The starting design is a 71-residue minibinder modelled against a pseudouridine synthase from unclassified Candidatus Fermentibacteria. It lays its first strand along a strand near the target's C-terminus, with its second helix and second strand covering the neighbouring surface.

Target sequence: MRLNRFLARAGVGSRRTCDDLIRQGLVTVNGRRPESLGVQVSPGDRVEYAGRRIVLPDVSIYAWNKPIGVETSMADRSGRLKALLERLTPGCVPVGRLDINTGGLLILTNDGDLTNRLTHPRWGVEREYVLTLAGDIPGGVLGRLRSGISIGPGPLCRPVSVAPLGARRLSVVLSSGRYHEVRRMAAAAGLTLASLERTRFGPVTIGDLPRGGHRNLSRKEAGMLYSLVGLEPPGSH

Starting binder sequence: MKTTEEIIAEYRAAKAAGKTSFETTEEELRAQIASLRAQRAEAGDDDIESMTLSIEGTDENGNLVFLDIKL

The two are predicted to dock like this:
Amino acid sequence: MRLNRFLARAGVGSRRTCDDLIRQGLVTVNGRRPESLGVQVSPGDRVEYAGRRIVLPDVSIYAWNKPIGVETSMADRSGRLKALLERLTPGCVPVGRLDINTGGLLILTNDGDLTNRLTHPRWGVEREYVLTLAGDIPGGVLGRLRSGISIGPGPLCRPVSVAPLGARRLSVVLSSGRYHEVRRMAAAAGLTLASLERTRFGPVTIGDLPRGGHRNLSRKEAGMLYSLVGLEPPGSH
Amino acid sequence: MKTTEEIIAEYRAAKAAGKTSFETTEEELRAQIASLRAQRAEAGDDDIESMTLSIEGTDENGNLVFLDIKL
Repeated sequence: MRLNRFLARAGVGSRRTCDDLIRQGLVTVNGRRPESLGVQVSPGDRVEYAGRRIVLPDVSIYAWNKPIGVETSMADRSGRLKALLERLTPGCVPVGRLDINTGGLLILTNDGDLTNRLTHPRWGVEREYVLTLAGDIPGGVLGRLRSGISIGPGPLCRPVSVAPLGARRLSVVLSSGRYHEVRRMAAAAGLTLASLERTRFGPVTIGDLPRGGHRNLSRKEAGMLYSLVGLEPPGSH
Repeated sequence: MKTTEEIIAEYRAAKAAGKTSFETTEEELRAQIASLRAQRAEAGDDDIESMTLSIEGTDENGNLVFLDIKL
């Protein structure tokens, strides 16, 4: 594992901040200043920062039912994201974002490699949304959405699937995460949203998780996330 | 491991004694407990990692609080 990744996973700071600490000579590996930023650390290596031994916490992955009005960033003024992060294993960050007015499933983890892969466009991780409309689903709109619809410059928005869930509700699955993509798709289709909720991210579903609630993932759920993006899950000993 | 009824008793006690407001209803909490326990049983593994469910509430001062449930 690279030293900056090790420090970031242990909650010392961002990877960029940890690079700066290494450059300043504040970090030692086995009592020695690293020769470069690319230094690898192994199990059993003694990493120290500011005279304290740094150890990795266990990897943790959580599902959160994000309330409306919470921004997925440190700029969140509701205080709810901060309150959540303070309860989770150190180093946890949100995996990607949900808009302030979008509720539902948000994954959080202290595994930065998993975060980077799950959010990277190349992996095409599926996101499922439930759209609740102000009125009934217009005739022909499901066919238009399934065919692909322009949301501005760039490729058509063509969902992996579109399914009605009732007279005023539909499920949309995307394998992309362009800026406000679901909302822009809805506007282009002439739909007026009453609400938007994410109900699935890859193999993980919101299920019955209450609004504002959170839970850790099962070993099976975690394993499926790692497999989806070509990573090995952390070992069990 | 607490039974579902022991967990519901804690939920009720938190509402009464701490003046905590939960948006999660008792029925919703029962459904989530049953769903997660069914998921664990389906895995069929004695070494299944412990799962903690946390539901959000608000105390009388407007502060966020959580009821933590080990399944």

Every structure and binding effect described here is computed rather than measured.

Binder Ser54 pairs its backbone with that of target His214, while Ser50 and Thr52 make backbone hydrogen bonds to target Asn216. On the binder's second helix, Gln32 meets the target loop from Asp208 to Pro210, and Leu36 rests on target Arg215. Binder Phe66 lies against target Arg87 and His214, and Glu56 and Asp68 form salt bridges with target Arg80 and Arg87, respectively. Each mutant is compared with the parent sequence, meaning the best design up to that point.

Introducing Glu23→Asp, Thr52→Trp, Leu53→His and Ile55→Thr greatly decreases predicted affinity. The mutant has no reliable bound structure. Three substitutions fall on the pairing strand, where Leu53 and Ile55 only graze target Pro210 and its neighbours. Polar replacements might unsettle that strand, although no single substitution can be blamed.

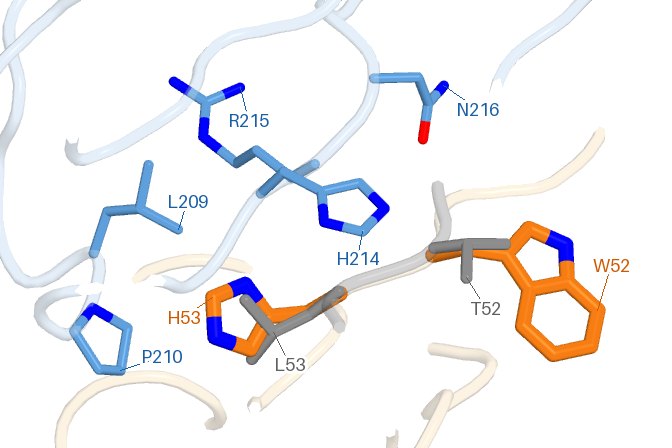
Thr52→Trp and Leu53→His are overlaid on the parent pose near target His214, Arg215 and Asn216, with old side chains gray, new ones orange and target residues blue. Throughout, dashed lines are the polar contacts of just the one model drawn; a bond that most other predictions lack is treated as absent in the text.

Computationally, the mutant carrying Arg40→Phe and Ser50→Asn binds far more favorably than the parent sequence. Arg40 has no stable partner, whereas Phe40 lies against target Arg215 and Glu221; position 50 keeps its backbone bond to target Asn216. Binder Glu23 also gains a salt bridge to target Arg80, and Ser35 a hydrogen bond to target Asp208. A ring plausibly suits the aliphatic stems of the charged target residues, though its effect is not isolated here. Both substitutions are carried forward.

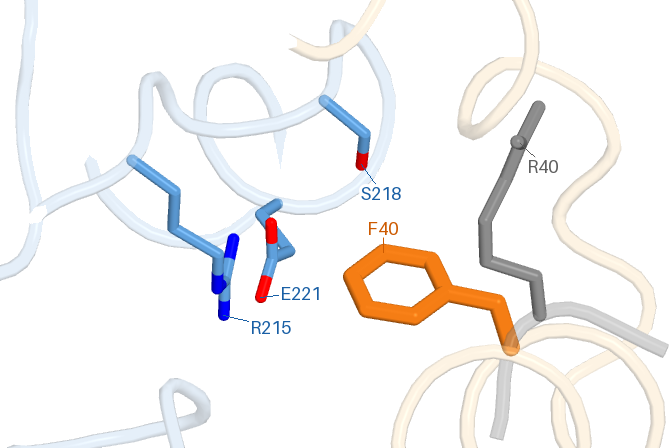
Arg40→Phe is shown with target Arg215, Ser218 and Glu221, the earlier binder overlaid on the new pose.

For Glu23→Lys, Phe40→Arg, Asn50→Ser and Ile55→Leu, the predicted consequence is much poorer binding. This mutant cannot be placed with confidence. Besides reversing the previous pair, it alters a contact with target Pro210 and puts a positive charge where Glu23 pairs with target Arg80, which may add repulsion.

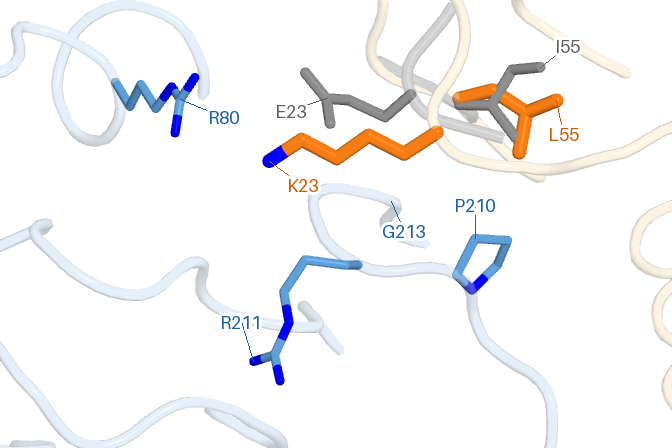
Glu23→Lys and Ile55→Leu appear with target Arg80, Pro210, Arg211 and Gly213.

Together, Gln39→His, Asp45→Tyr, Asp47→Phe and Phe66→Lys are predicted to weaken the interaction severely. No dependable pose emerges. In the parent, Gln39 and Asp45 hydrogen-bond to target Thr205 and Ser218, and Asp47 forms a salt bridge with target Arg219. Aromatic rings cannot reproduce the aspartates' charge, and Lys66 could be repelled by target Arg87.

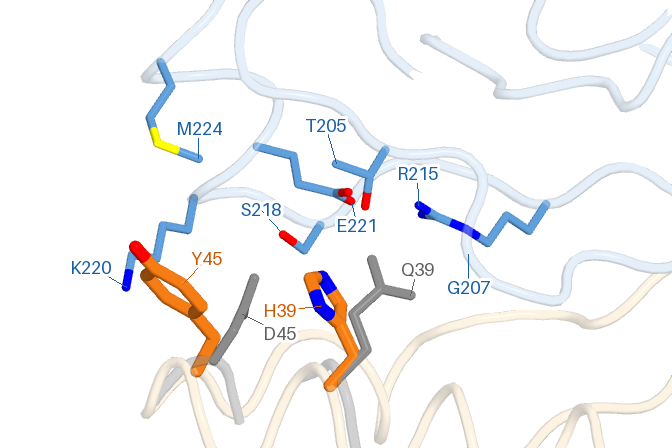
Asp45→Tyr and Gln39→His are overlaid on the parent pose near target Thr205, Ser218, Lys220 and Glu221.

Introducing Glu23→Trp, Phe40→Asn, Ala43→Tyr and Thr52→His decreases modelled affinity. Trp23 touches target Arg80 without the former salt bridge, and Tyr43 trades a backbone hydrogen bond to target Lys220 for packing. Asn40 loses the phenyl ring's contacts, while His52 adds backbone pairing with target Asn216. The losses apparently outweigh the additions.

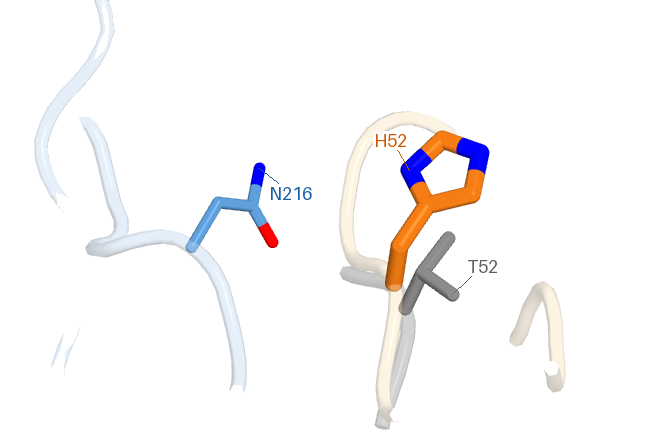
Thr52→His is shown beside target Asn216.

In the computation, the mutant carrying only Thr52→His binds less favorably than the parent sequence. The extra backbone bond to target Asn216 appears again, but binder Glu23 loses its salt bridge to target Arg80 and Phe40 leaves target Glu221. Closer pairing at one point may come at a cost elsewhere.

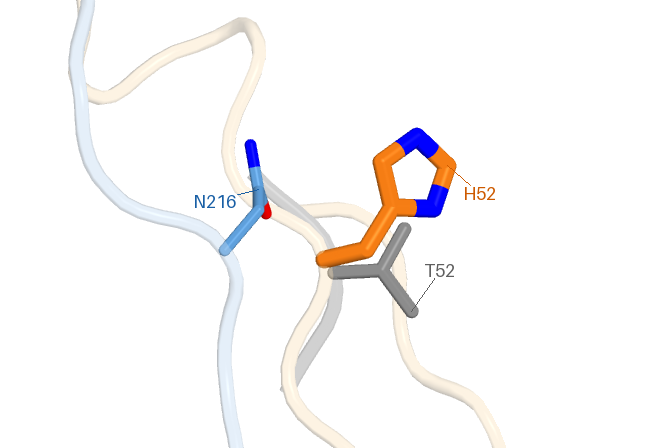
The lone Thr52→His substitution appears with target Asn216.

With Met51→Trp, predicted binding worsens sharply. Met51 fits against target Arg215 and Ser218, and its replacement leaves no trustworthy pose. This loop position probably accommodates a slender, flexible side chain more readily than a rigid indole.

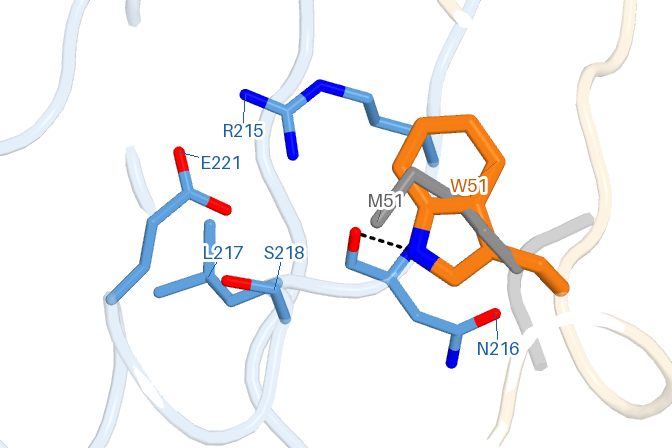
Met51→Trp is shown with target Arg215 through Ser218 and Glu221.

On its own, Phe40→Gln weakens the modelled interaction. Gln40 keeps neither contact with target Arg215 and Glu221, and the bonds from binder Glu23 and Ser35 that arrived alongside Phe40 disappear. Because Asn50 remains, this mutant isolates a contribution from the phenylalanine, probably through nonpolar packing that steadies the helix on the target.

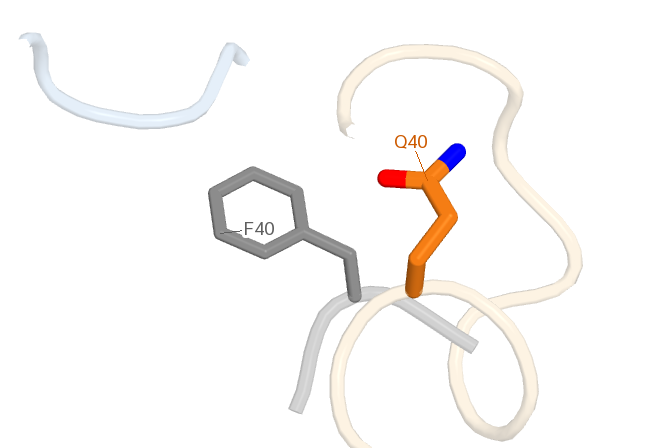
Phe40→Gln is shown with the earlier binder overlaid on the new pose and no target residue near enough to draw.

Introducing Phe40→Ile, Ala43→Gly, Asp47→His and Ser54→Asn greatly lowers expected affinity. The mutant's placement is too uncertain to assign contacts. It gives up the ring at 40 and the charge that pairs with target Arg219, and changes the side chain lying on target His214. Glycine may also loosen the helix, but these effects cannot be separated.

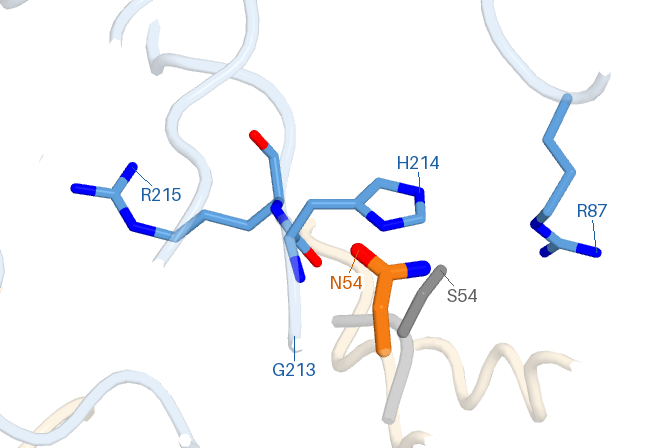
Ser54→Asn is overlaid on the parent pose beside target Arg87, Gly213, His214 and Arg215.

Computationally, the mutant carrying Thr4→Ser and Glu23→Val binds comparably to the parent sequence, which is retained. Position 4 has no lasting target contact in either form. Val23 exchanges the salt bridge with target Arg80 for packing against target Arg211, suggesting that this bridge is dispensable.

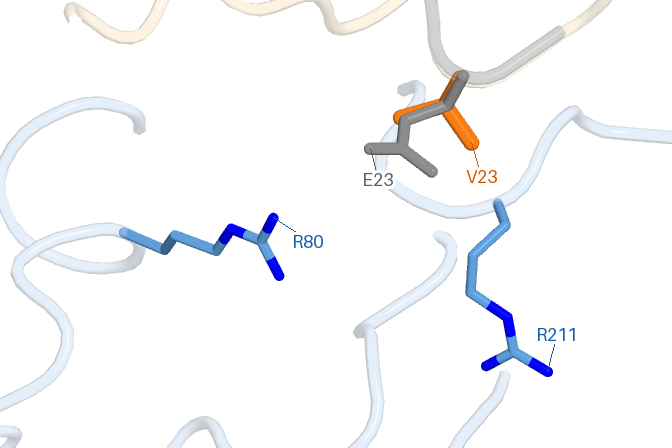
Glu23→Val appears with target Arg80 and Arg211.

For Leu53→Asn with Phe66→Gln, the predicted consequence is a large loss of binding. No convincing complex forms in the model. In the parent, Leu53 rests on target Pro210 and Phe66 on target Arg87 and His214. Amides are costly to shield from water and presumably replace these hydrophobic surfaces poorly.

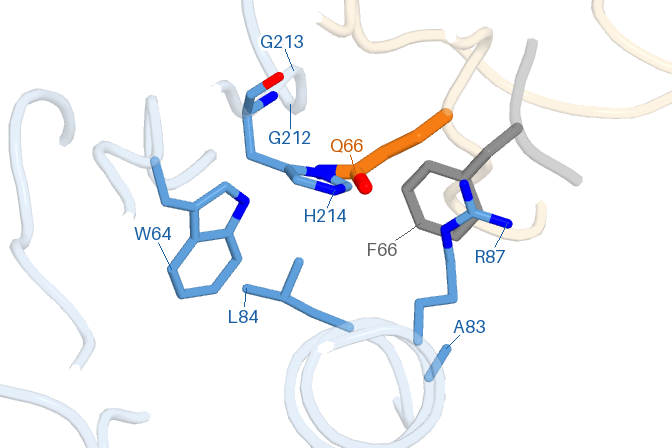
Phe66→Gln is overlaid on the parent pose among target Trp64, Ala83, Leu84, Arg87 and His214.

The substitution Ser21→Glu strengthens the predicted interaction and joins the parent sequence. Neither side chain makes a persistent target contact from this loop, so the contacts do not explain the gain. Longer-range attraction to the arginine-rich site is one possibility.

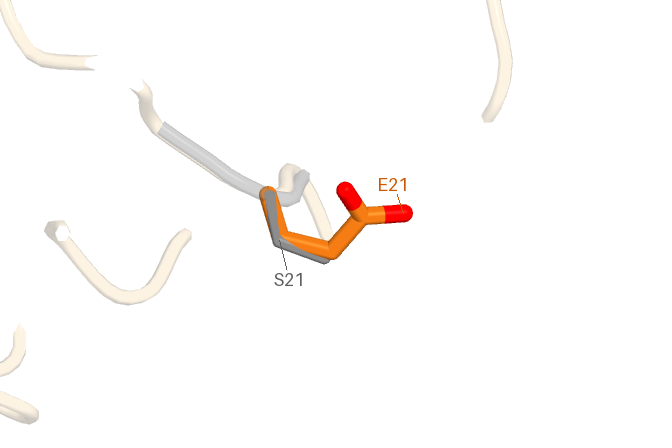
Ser21→Glu is shown with no target residue close enough to draw.

Introducing Gln39→Lys, Phe40→Gln, Thr52→Val and Leu64→Pro greatly decreases computed affinity. Lys39 replaces a hydrogen bond to target Thr205 with a salt bridge to target Glu221, but approaches the like charge of target Arg215. Gln40 again finds no partner, while Val52 preserves the backbone bond to target Asn216. Position 64 shifts from target Arg80 to Ala83, and proline, lacking an amide hydrogen, may disturb the binder's second strand.

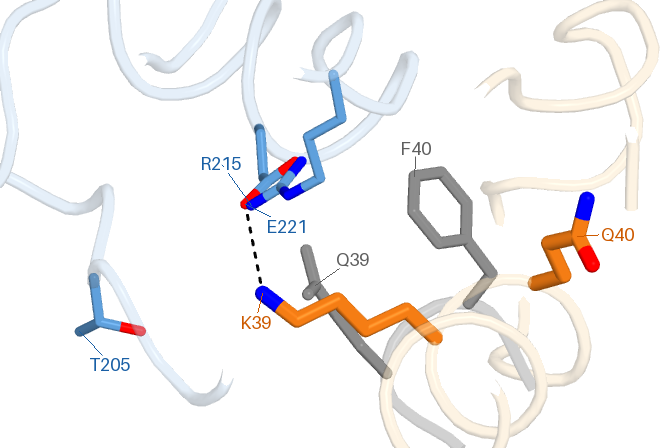
Gln39→Lys and Phe40→Gln appear with target Thr205, Arg215 and Glu221, the earlier binder overlaid on the new pose.

In the model, the mutant carrying Phe66→Trp binds about as well as the parent sequence and is not adopted. The indole keeps the contacts with target Arg87 and His214 and also reaches target Ala83 and Leu84. There seems to be room for a larger ring, though the added contact brings no evident advantage.

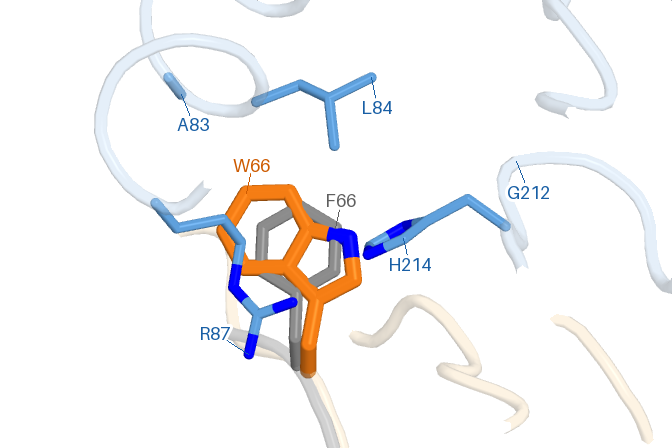
Phe66→Trp is shown among target Ala83, Leu84, Arg87 and His214.

With Thr24→Val, Phe40→Trp, Ile55→Val and Phe66→Gln, predicted binding worsens greatly. Both valines touch target Pro210, but Trp40 moves from target Arg215 and Glu221 to Asn216, Leu217 and Ser218, and Gln66 loses target His214. Binder Gln39 and Asp45 also lose their hydrogen bonds to the target, perhaps because the bulkier ring at 40 displaces its neighbours.

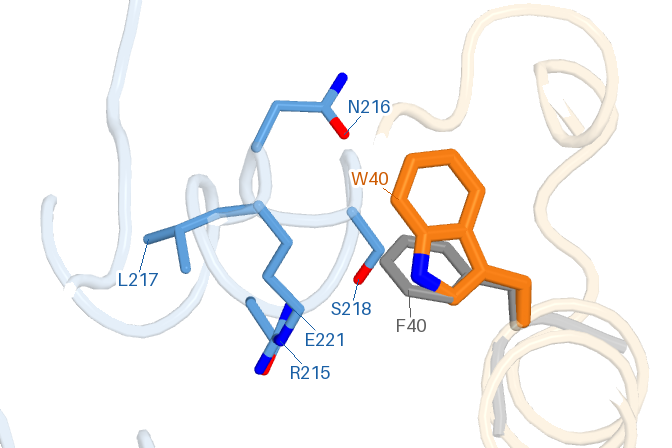
Phe40→Trp appears with target Arg215 through Ser218 and Glu221, the earlier binder overlaid on the new pose.

Repeated in the parent containing Glu21, Thr52→His weakens the predicted interaction. His52 again adds backbone pairing with target Asn216, while binder Phe40 slides from target Glu221 to Ser218 and Ser54 exchanges a hydrogen bond to target His214 for one to target Arg87. As before, rearrangement elsewhere may offset the local gain.

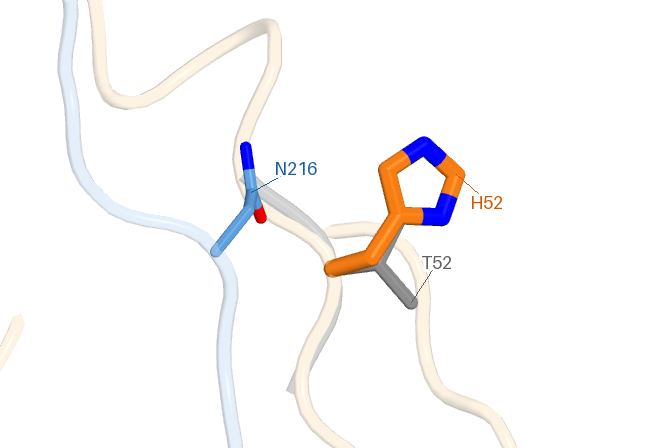
Thr52→His is drawn next to target Asn216.

Introducing Glu23→Val, Gln32→Phe, Thr52→His and Phe66→Trp increases predicted affinity, and all four are carried forward. Gln32 touches target Asp208 and Pro210, whereas Phe32 also covers target Leu209 and Arg215. Val23 only brushes target Arg211, His52 pairs with the backbone of target Asn216, and Trp66 adds target Leu84. Since the other three bring no gain in earlier mutants, broader packing by Phe32 is a tempting explanation, but it is never tested alone and the benefit may depend on the combination.

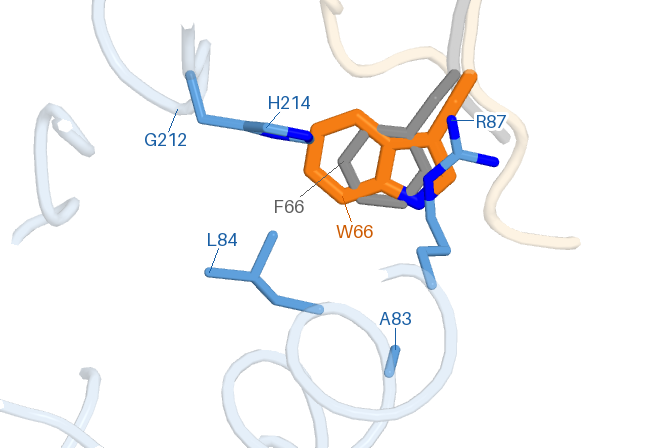
Phe66→Trp appears beside target Ala83, Leu84, Arg87, Gly212 and His214.

Computationally, the mutant carrying Phe40→Gln and Met51→Trp binds far less favorably than the parent sequence. In this parent, Phe40 lies on target Ser218 and Glu221, and Met51 on target Asn216 through Ser218. Neither replacement holds a target contact, and binder Leu36 loses target Arg215 while Ser35 and Ala43 lose hydrogen bonds, suggesting that the helix partly disengages. Each substitution is also unfavorable alone.

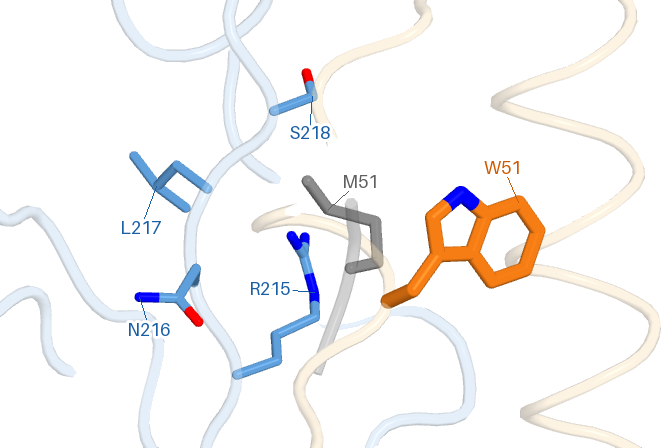
Met51→Trp is shown with target Arg215, Asn216, Leu217 and Ser218.

The best design overall carries Ser21→Glu, Glu23→Val, Gln32→Phe, Arg40→Phe, Ser50→Asn, Thr52→His and Phe66→Trp. Its interface is modelled with confidence, and it is predicted to bind far better than the starting design.

Final binder sequence: MKTTEEIIAEYRAAKAAGKTEFVTTEEELRAFIASLRAQFAEAGDDDIENMHLSIEGTDENGNLVWLDIKL

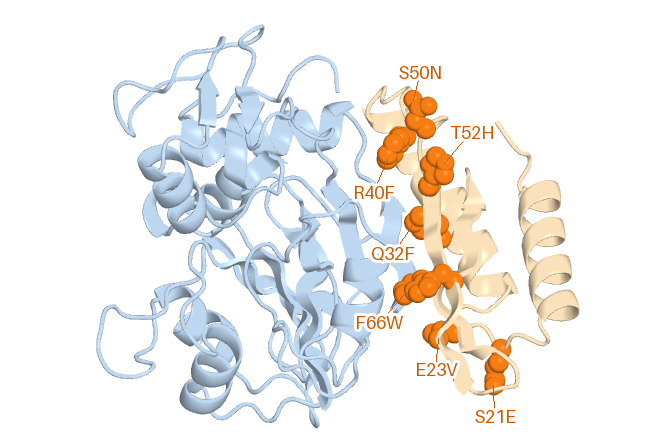
The final complex is shown with the target pale blue, the binder pale orange and side chains that differ from the start as orange spheres.

For this target, the predictions favor a binder whose backbone at 52 and 54 pairs with target Asn216 and His214, flanked by hydrophobic packing. The clearest side-chain preferences are phenylalanine at 40, against target Glu221, and flexible methionine at 51, beside target Ser218. Position 66 accepts phenylalanine or tryptophan over target Arg87 and His214. Phe32 on the target's Asp208 to Pro210 loop is supported only in combination, as is His52, which is unfavorable alone. The favored design also meets target Arg219, Arg80 and Arg87 with acidic residues at 47, 56 and 68, though these are not tested singly, and benefits from glutamate at 21 without direct contact.

The predictions disfavor a polar residue at 40 and tryptophan at 51. Less directly, from combined mutants, they argue against polar replacements at 53 and 66 and against removing the loop aspartates at 45 and 47. An added hydrogen bond or larger ring is not enough by itself to improve predicted binding, and is best judged by its effect on the whole interface.